Small ribosomal subunit protein bS6, here from Chloroflexota, offers a binder a difficult mixture. The site is mostly the face of a β-sheet, where greasy and aromatic side chains lie among arginines and glutamates, with loops at its edge. A binder must cover the nonpolar patches while placing charges opposite the right partners, since a misplaced charge is repelled or left without water. The binder here is a nanobody, a single antibody domain that makes most of its contacts through three loops, CDR1, CDR2 and CDR3. Every structure and every effect on binding described below is a plausible estimate from a structure prediction model; nothing was measured.

Target sequence: MREYELTFIVSPSGEEDQLQATIERVSRLVAGVEGEVTDVQPWGRRRLAYPIRHQRDGYFVTLRLRCRAQATAEIERALGLTEEVLRHLLVRWEAA

Starting nanobody: EVQLVESGGGLVQAGGSLRLSCVASGITFGEDVIAWYRQPPGNERDWVATIREDRTNYADSVKGRFTVSRDNAKNTLYLQMNSLEPEDTATYYCWDFDDDIWGQGTLVTVSS

Here is the predicted structure of the unmutated complex.
């Protein structure tokens, strides 16, 4: 079992509870490969706009999770099929 | 126009060091989540390191040998690569996760 940090962006255009529903769906994906989400840190809605022309919003969420190293490929595949997840980044977690 | 430009690649002998740079234009990195990836010849792109605010994460294969850092005054990220091995041979890419922007890559070749 290894620890990972999963950061993902959830589309702001959906039903009222889309952020929470998405967090729950992602947690079930992790549980489905015998992993465990150990911490959830929503960042809130962040503007993706930078000083020039690129403006978008999204809800940024970071999860800490524990799973077998072999399960990470399945988690990433499932996230890529999750429409409301705009982007994800799954990396090894290290204590600060 | 937003661009990320990597530089600093080259040919180095095993055990050597290189420092890669990723310079952004058209955006300010600021507190964006930025990652380094590498693509070995004939293989898929692999994650190497990530910086988020002041937190850093490293792939097991490079931990202890590579260090990522940020210089906000120069809008630049660095990847310091020490104790290089032939298995580190790859094209190295910088990725801004917040805006989904990739650089064009810089080639690192480590000879035995």
């Amino acid at each position: 079992m290894r620890e990972y940090e999963l950061t993902f962006i959830v589309s702001p255009s959906g039903e009222e509870d889309q952020l929470q529903a998405t967090i729950e769906r992602v947690s079930r994906l992790v549980a489905g490969v015998e992993g465990e989400v150990t911490d959830v840190q929503p960042w809130g809605r962040r503007r993706l706009a930078y000083p020039i022309r690129h403006q978008r919003d999204g809800y940024f969420v970071t999860l800490r999770l524990r799973c077998r190293a072999q399960a990470t490929a399945e988690i990433e595949r499932a996230l890529g099929l999750t429409e409301e997840v705009l982007r994800h980044l799954l990396v090894r977690w290290e204590a600060a | 126009e937003v661009q990320l430009v990597e530089s600093g690649g080259g040919l180095v002998q095993a055990g050597g060091s290189l420092r890669l740079s990723c310079v952004a234009s058209g955006i300010t990195f600021g507190e964006d989540v930025i990652a380094w990836y590498r693509q070995p010849p004939g293989n898929e792109r692999d994650w190497v390191a990530t910086i988020r605010e002041d937190r850093t994460n490293y792939a097991d294969s490079v931990k202890g040998r590579f260090t990522v850092s940020r210089d906000n005054a120069k809008n630049t990220l660095y990847l310091q690569m020490n104790s290089l091995e032939p298995e580190d041979t790859a094209t190295y890419y910088c990725w801004d996760f917040d805006d989904d922007i990739w650089g064009q890559g810089t080639l690192v070749t480590v000879s035995s």

Numbering runs sequentially along each chain, so it will not match standard antibody schemes. In the starting model, F97 in CDR3 lay against the target's T7, I9, F60, R87, H88 and L89, and its backbone hydrogen-bonded to R87. Beside it, D98 formed a salt bridge with the target's R46, and D100 formed one with R87. In CDR2, R52 and R55 both paired with the target's E5; R52 also packed on W43, and R55 on W93. The framework residue D60 paired with the target's R2 and R92. Each design below altered the incumbent, meaning the best design so far.

The first design carried R55L, F97Y and D98E. The predicted effect was strongly negative, and the incumbent stayed. The model could not place this complex with confidence, so the new contacts cannot be read. At stake were R55's salt bridge with the target's E5, F97's broad packing, and D98's pairing with R46. Leucine cannot replace arginine's charge, but with three mutations together the blame cannot be divided.

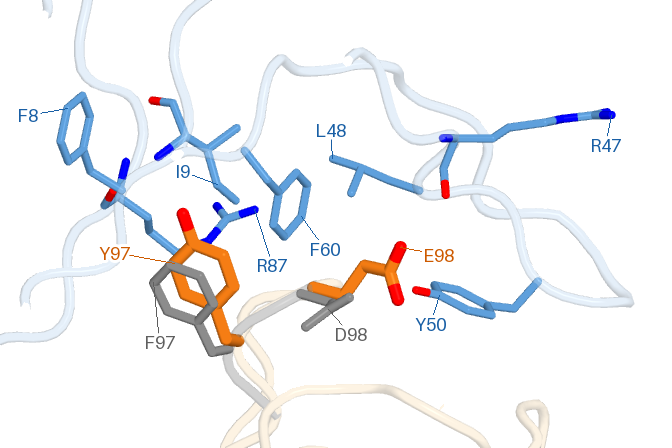
F97Y and D98E laid onto the earlier design's pose, with the old side chains in gray, the new ones in orange and target residues including I9, R47, F60 and R87 in blue. Throughout, dashed lines are the polar contacts of just the one model drawn; the text follows the consensus of the predictions, so the two can differ.

F97L was then tested alone. It was far inferior by the score and was not kept. Phenylalanine had touched six target residues from the middle of CDR3; with leucine, no dependable arrangement emerged. Leucine is also nonpolar, so the loss of the aromatic ring is a likely reason.

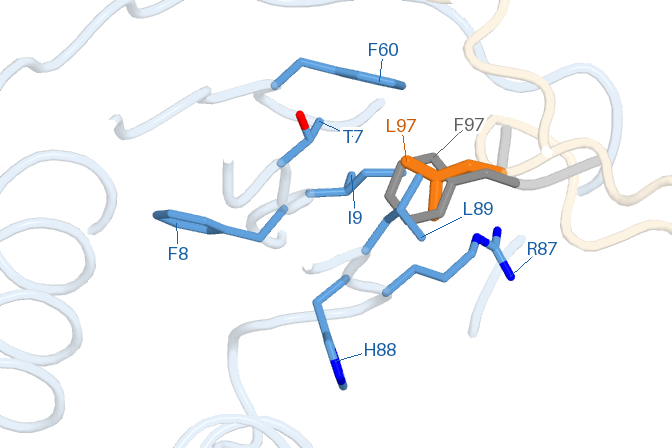
F97L in CDR3, with target residues T7, I9, F60, R87, H88 and L89.

F97Y, also on its own, kept the ring and added a hydroxyl group. It was predicted to destabilize the complex severely, so phenylalanine remained. Again the predicted pose was too uncertain to show what tyrosine touched. The added polar group may sit poorly near the target's I9, F60 and L89.

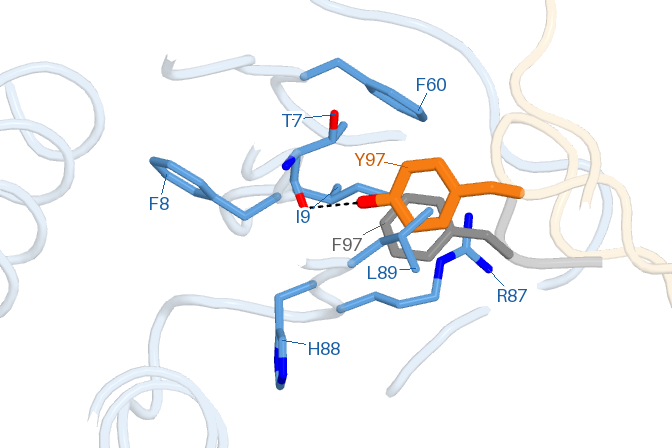
F97Y in CDR3, with target residues T7, I9, F60, R87, H88 and L89.

The following design paired G26M in CDR1 with R55N in CDR2. Predicted affinity decreased, and neither mutation was retained. Position 26 had no lasting contact before or after. At position 55, arginine's salt bridge with the target's E5, its packing on W93 and its hydrogen bond to the backbone of E94 all vanished. Asparagine is shorter and uncharged, which probably explains the lost contacts, although G26M may have contributed to the result.

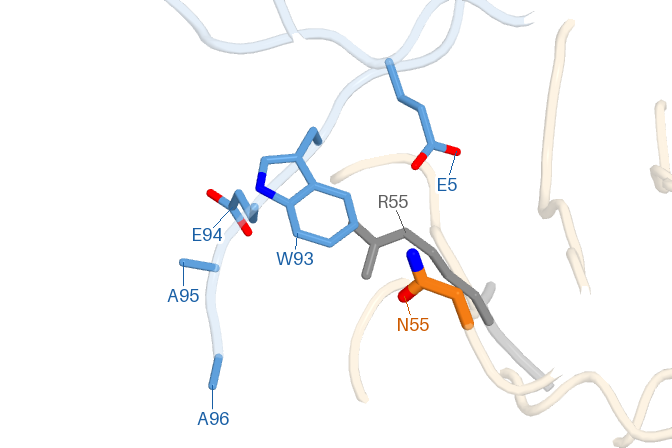
R55N in CDR2, with target residues E5, W93 and E94.

G26L and R52E came next, the second reversing a charge in CDR2. The predicted effect was strongly negative, and the incumbent was unchanged. R52 had paired with the target's E5, packed on W43 and hydrogen-bonded to T62. The mutant's pose was unreliable, but a glutamate here would probably be repelled by E5. G26L was present too, so the test is not a clean one.

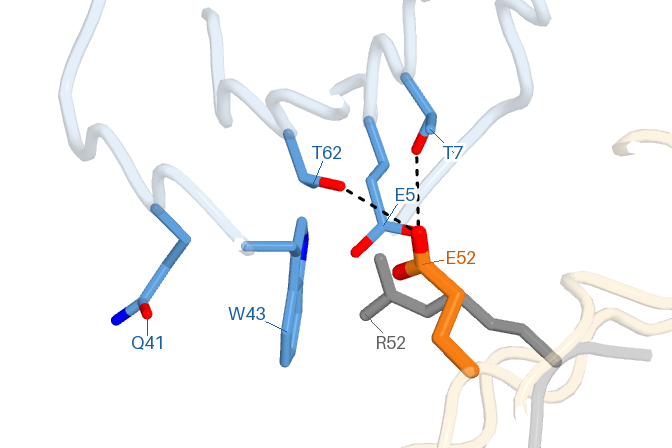
R52E in CDR2, with target residues E5, W43 and T62.

A gentler change at the same position, R52K, was combined with T28S in CDR1. This design was inferior by the score, and arginine stayed. Lysine still packed on the target's W43 but lost the salt bridge with E5 and the hydrogen bond to T62. Positive charge alone therefore did not preserve the modelled contacts, perhaps because lysine has a smaller polar group. T28S also gave up a slight contact with the target's Y50, so the two effects remain mixed.

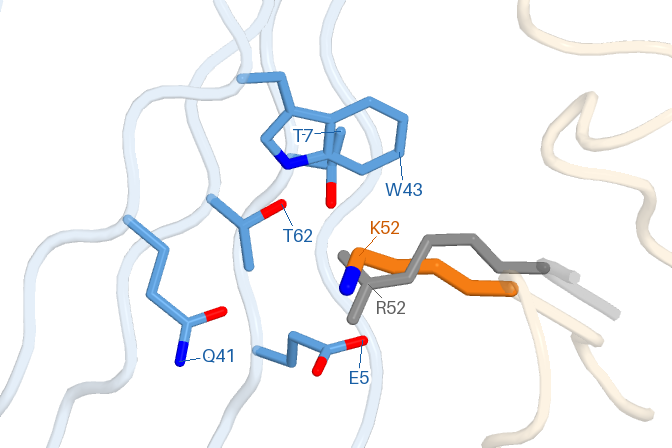
R52K in CDR2, with target residues E5, W43 and T62.

Three neighbors in CDR3 changed together in D98S, D99Q and D100S. The complex was predicted to be far less stable, and all three aspartates were kept. D98 had paired with the target's R46 and D100 with R87, while D99 only grazed L48, Y50 and R87. No trustworthy pose followed. Removing three negative charges near target arginines is a reasonable explanation, though it does not say which aspartate mattered.

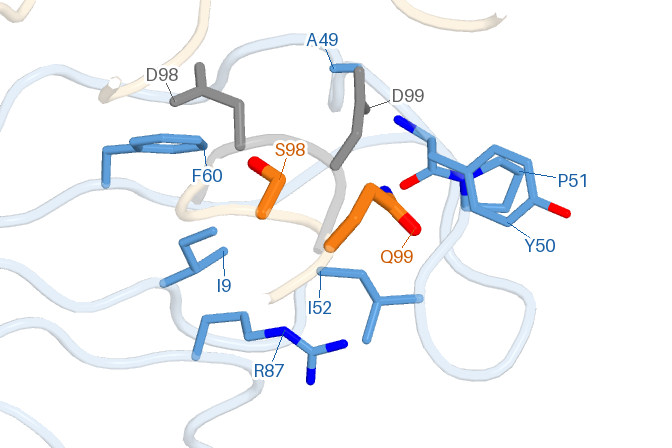
D98S and D99Q in CDR3, with target residues A49, Y50, F60 and R87.

I27Y, in CDR1, stood alone. Its predicted effect was close to neutral, and isoleucine was retained. I27 had packed on the target's Y50, and tyrosine made no lasting contact. Elsewhere, the binder's D32 gained a salt bridge with the target's R46, which may have offset the loss.

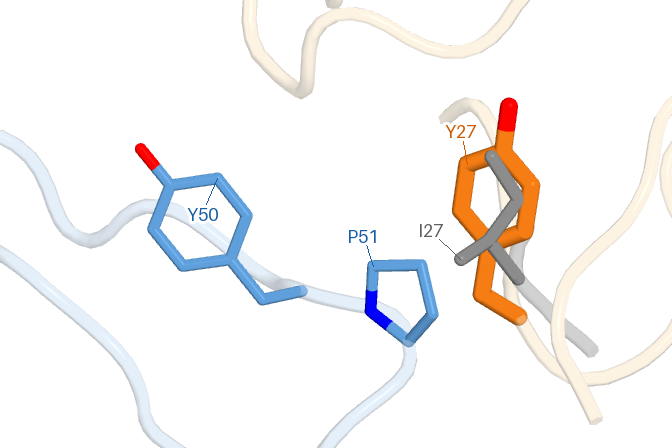
I27Y in CDR1, with target residues Y50 and P51.

Another design combined R52T and Y58N in CDR2 with F97V in CDR3. It was far inferior by the score and was set aside. Threonine lacks the charge that R52 had offered the target's E5, and valine is much smaller than phenylalanine; either could plausibly hurt. Y58 had only brushed the target's R92 and E94. The model gave no clear placement, so the three contributions cannot be separated.

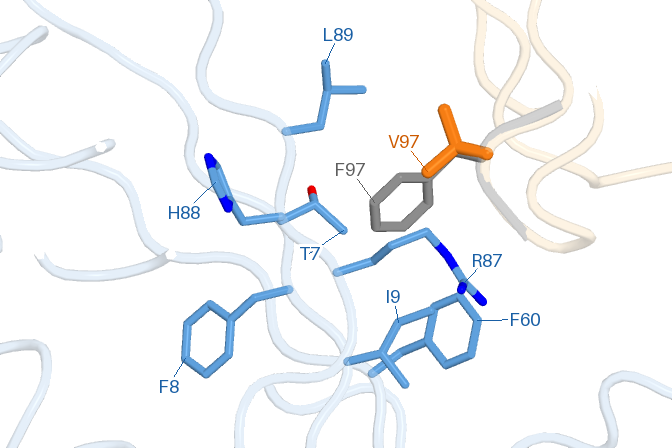
F97V laid onto the earlier design's pose, with target residues T7, I9, F60, R87, H88 and L89.

F97V appeared again, this time with R55H. Predicted affinity decreased sharply, and the incumbent held. Both residues replaced had been making several contacts: R55 with the target's E5, W93 and E94, and F97 with its six-residue patch. The new pose was indistinct. Valine's small size offers less surface for that patch, but R55H confounds the comparison.

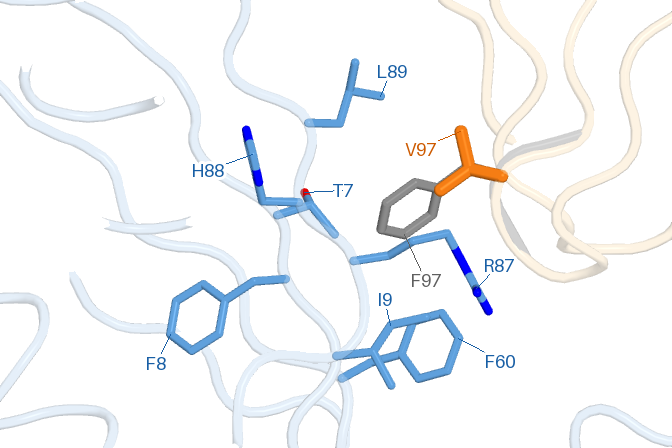
F97V laid onto the earlier design's pose, with target residues I9, F60, R87 and L89.

Y58R, a single mutation at the end of CDR2, followed. It was predicted to stabilize the complex and became the new incumbent. Where tyrosine had only skimmed the target's R92 and E94, arginine formed a salt bridge with E94, and its backbone hydrogen-bonded to the same residue. The binder's K63 lost its own salt bridge with E94, so one positive partner partly replaced another. Opposite charge is the likely source of the gain.

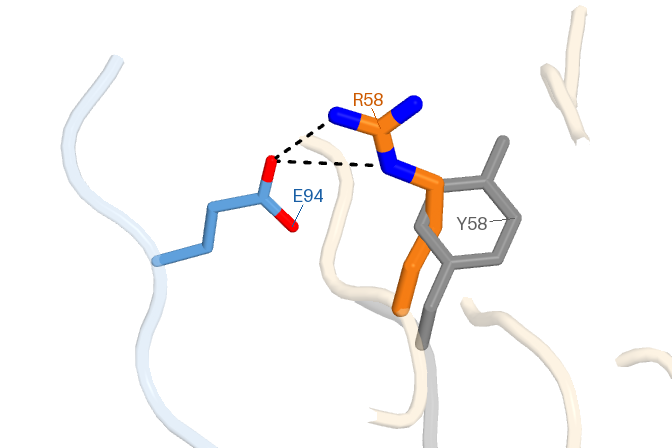
Y58R in CDR2, with target residue E94.

With R58 in place, T50M and R58I were introduced together. Predicted affinity decreased, and both were dropped. Methionine at 50 packed on the target's L89 and V91, which threonine had only touched lightly. Isoleucine at 58, however, lost the salt bridge and backbone hydrogen bond to E94. K63 paired with E94 again, while W47 and W95 lost packing elsewhere. An uncharged side chain facing E94 probably cost more than the new greasy contact returned, though the pair was not separated.

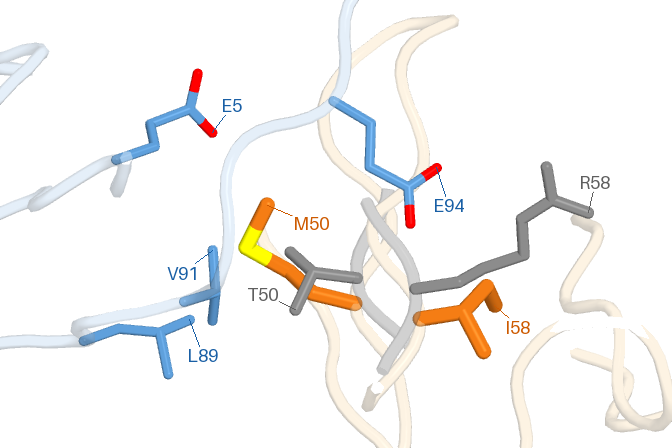
T50M and R58I in CDR2, with target residues L89, V91 and E94.

E31F and V33L then altered CDR1. The predicted effect was positive, and both were carried forward. Leucine at 33 packed on the target's T7 and L89, whereas valine had made only light contact with L89. Residue 31 remained at the margin, near R46. In CDR2, R55 gained packing on the target's W93, and N57 exchanged a hydrogen bond to the backbone of R92 for bonds to E5 and the backbone of E94. Leucine's larger nonpolar surface may have helped, but E31F could share the credit.

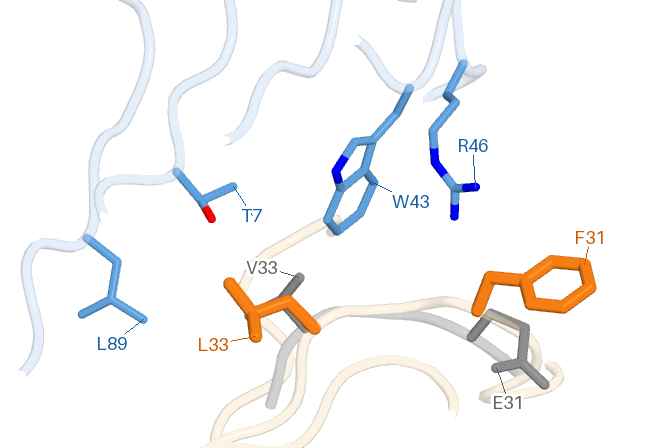
V33L and E31F in CDR1, with target residues T7, W43, R46 and L89.

E53G, D54E and D98N formed the following set. The design was superior by the score and became the incumbent. Positions 53 and 54 had no lasting contact before or after. N98 lost the salt bridge with the target's R46 but kept its packing on F60 and its backbone hydrogen bond to R87, while L33 gained packing on W43. The contacts do not explain why losing a salt bridge accompanied a better prediction, and no single mutation can claim it.

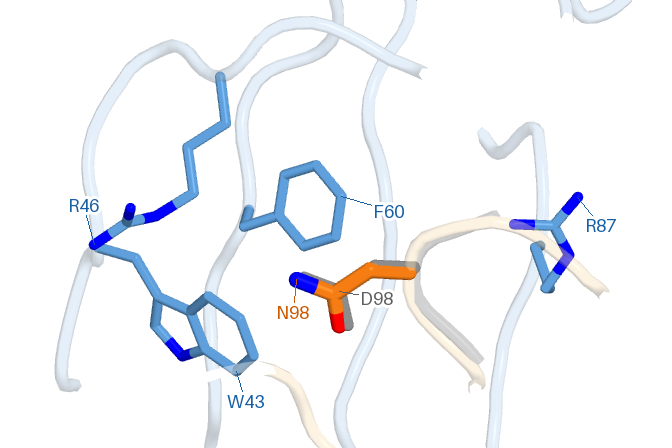
D98N in CDR3, with target residues W43, R46, F60 and R87.

F31S in CDR1 was joined with D100E in CDR3. The complex was predicted to be much less stable, so F31 and D100 stayed. Yet E100 still packed on the target's R87 and kept its salt bridge, and R52 gained contacts with E5 and T62. S31 merely grazed R46, where F31 had grazed W43. These contacts do not account for so large a drop.

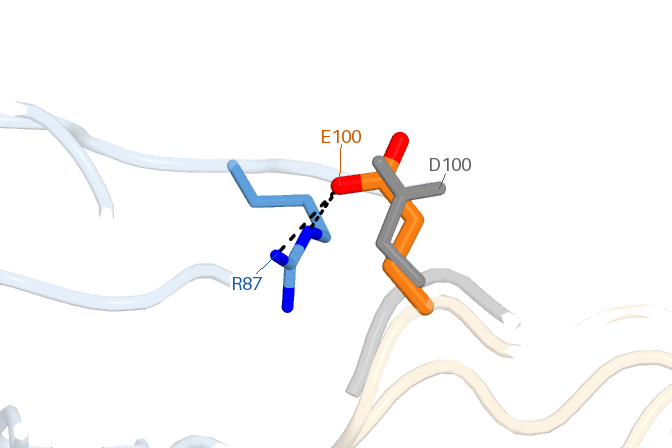
D100E in CDR3, with target residue R87.

I34L, R58Y and N98D were tested together, the last two restoring residues from the starting design. Predicted affinity decreased greatly, and none was adopted. Y58 lost both links to the target's E94 and only grazed R92. D98 regained its salt bridge with R46 but lost the backbone hydrogen bond to R87. L33 no longer packed on W43, and D60 came near the like-charged E94. Losing arginine's charge opposite E94 is a plausible part of the decline; I34L showed no lasting contact on either side.

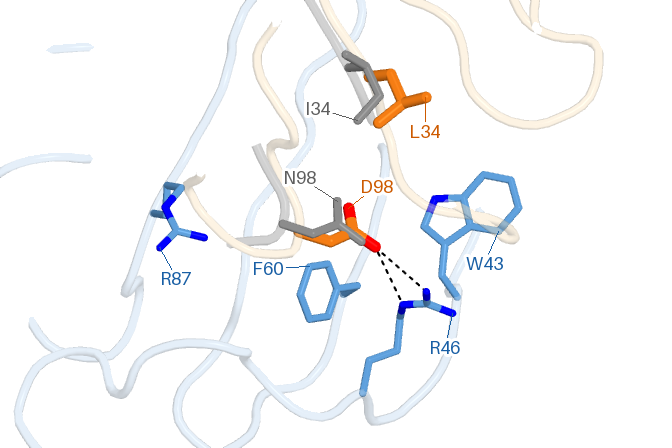
N98D and I34L, with target residues W43, R46, F60 and R87.

The overall best is therefore the design carrying E31F, V33L, E53G, D54E, Y58R and D98N, and its predicted affinity is far higher than that of the start.

Final nanobody: EVQLVESGGGLVQAGGSLRLSCVASGITFGFDLIAWYRQPPGNERDWVATIRGERTNRADSVKGRFTVSRDNAKNTLYLQMNSLEPEDTATYYCWDFNDDIWGQGTLVTVSS

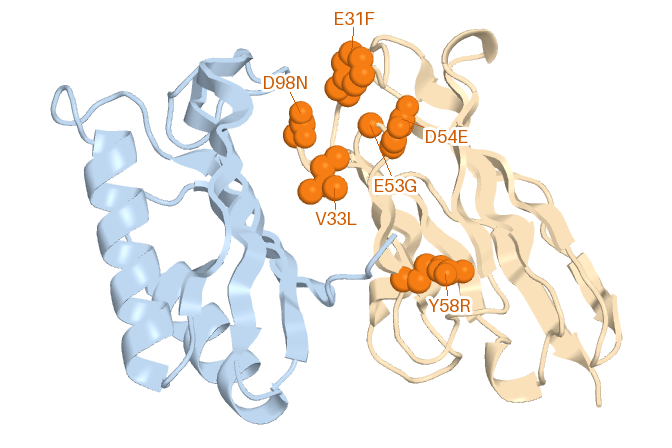
The whole final complex, with the target in pale blue, the binder in pale orange and the side chains that differ from the start as orange spheres.

What do the predictions favor against this target? At the center of CDR3, they favor phenylalanine at 97, against the patch formed by the target's T7, I9, F60, R87, H88 and L89. Leucine and tyrosine each failed badly alone, and both designs with valine did too, so a nonpolar aromatic ring looks important.

Around that center, charge should be matched. Arginine at 58 suits the target's E94, the clearest single gain. Arginine at 55 appears useful between E5, W93 and E94, and arginine at 52 against W43, although every replacement at these two positions came with other mutations. Glutamate at 52 is best avoided near E5. Aspartate at 100 is favored opposite R87, but the poor result with glutamate also involved F31S and was not explained by contacts.

At 33, leucine appears to suit the nonpolar surface of T7, W43 and L89, with the caution that it arrived with E31F. At 98, asparagine belongs to the best design, but its own effect was never isolated, and a salt bridge with R46 was evidently not essential. More generally, a new contact is not a gain in itself: the greasy packing of T50M did not rescue a design that had also lost its charge opposite E94.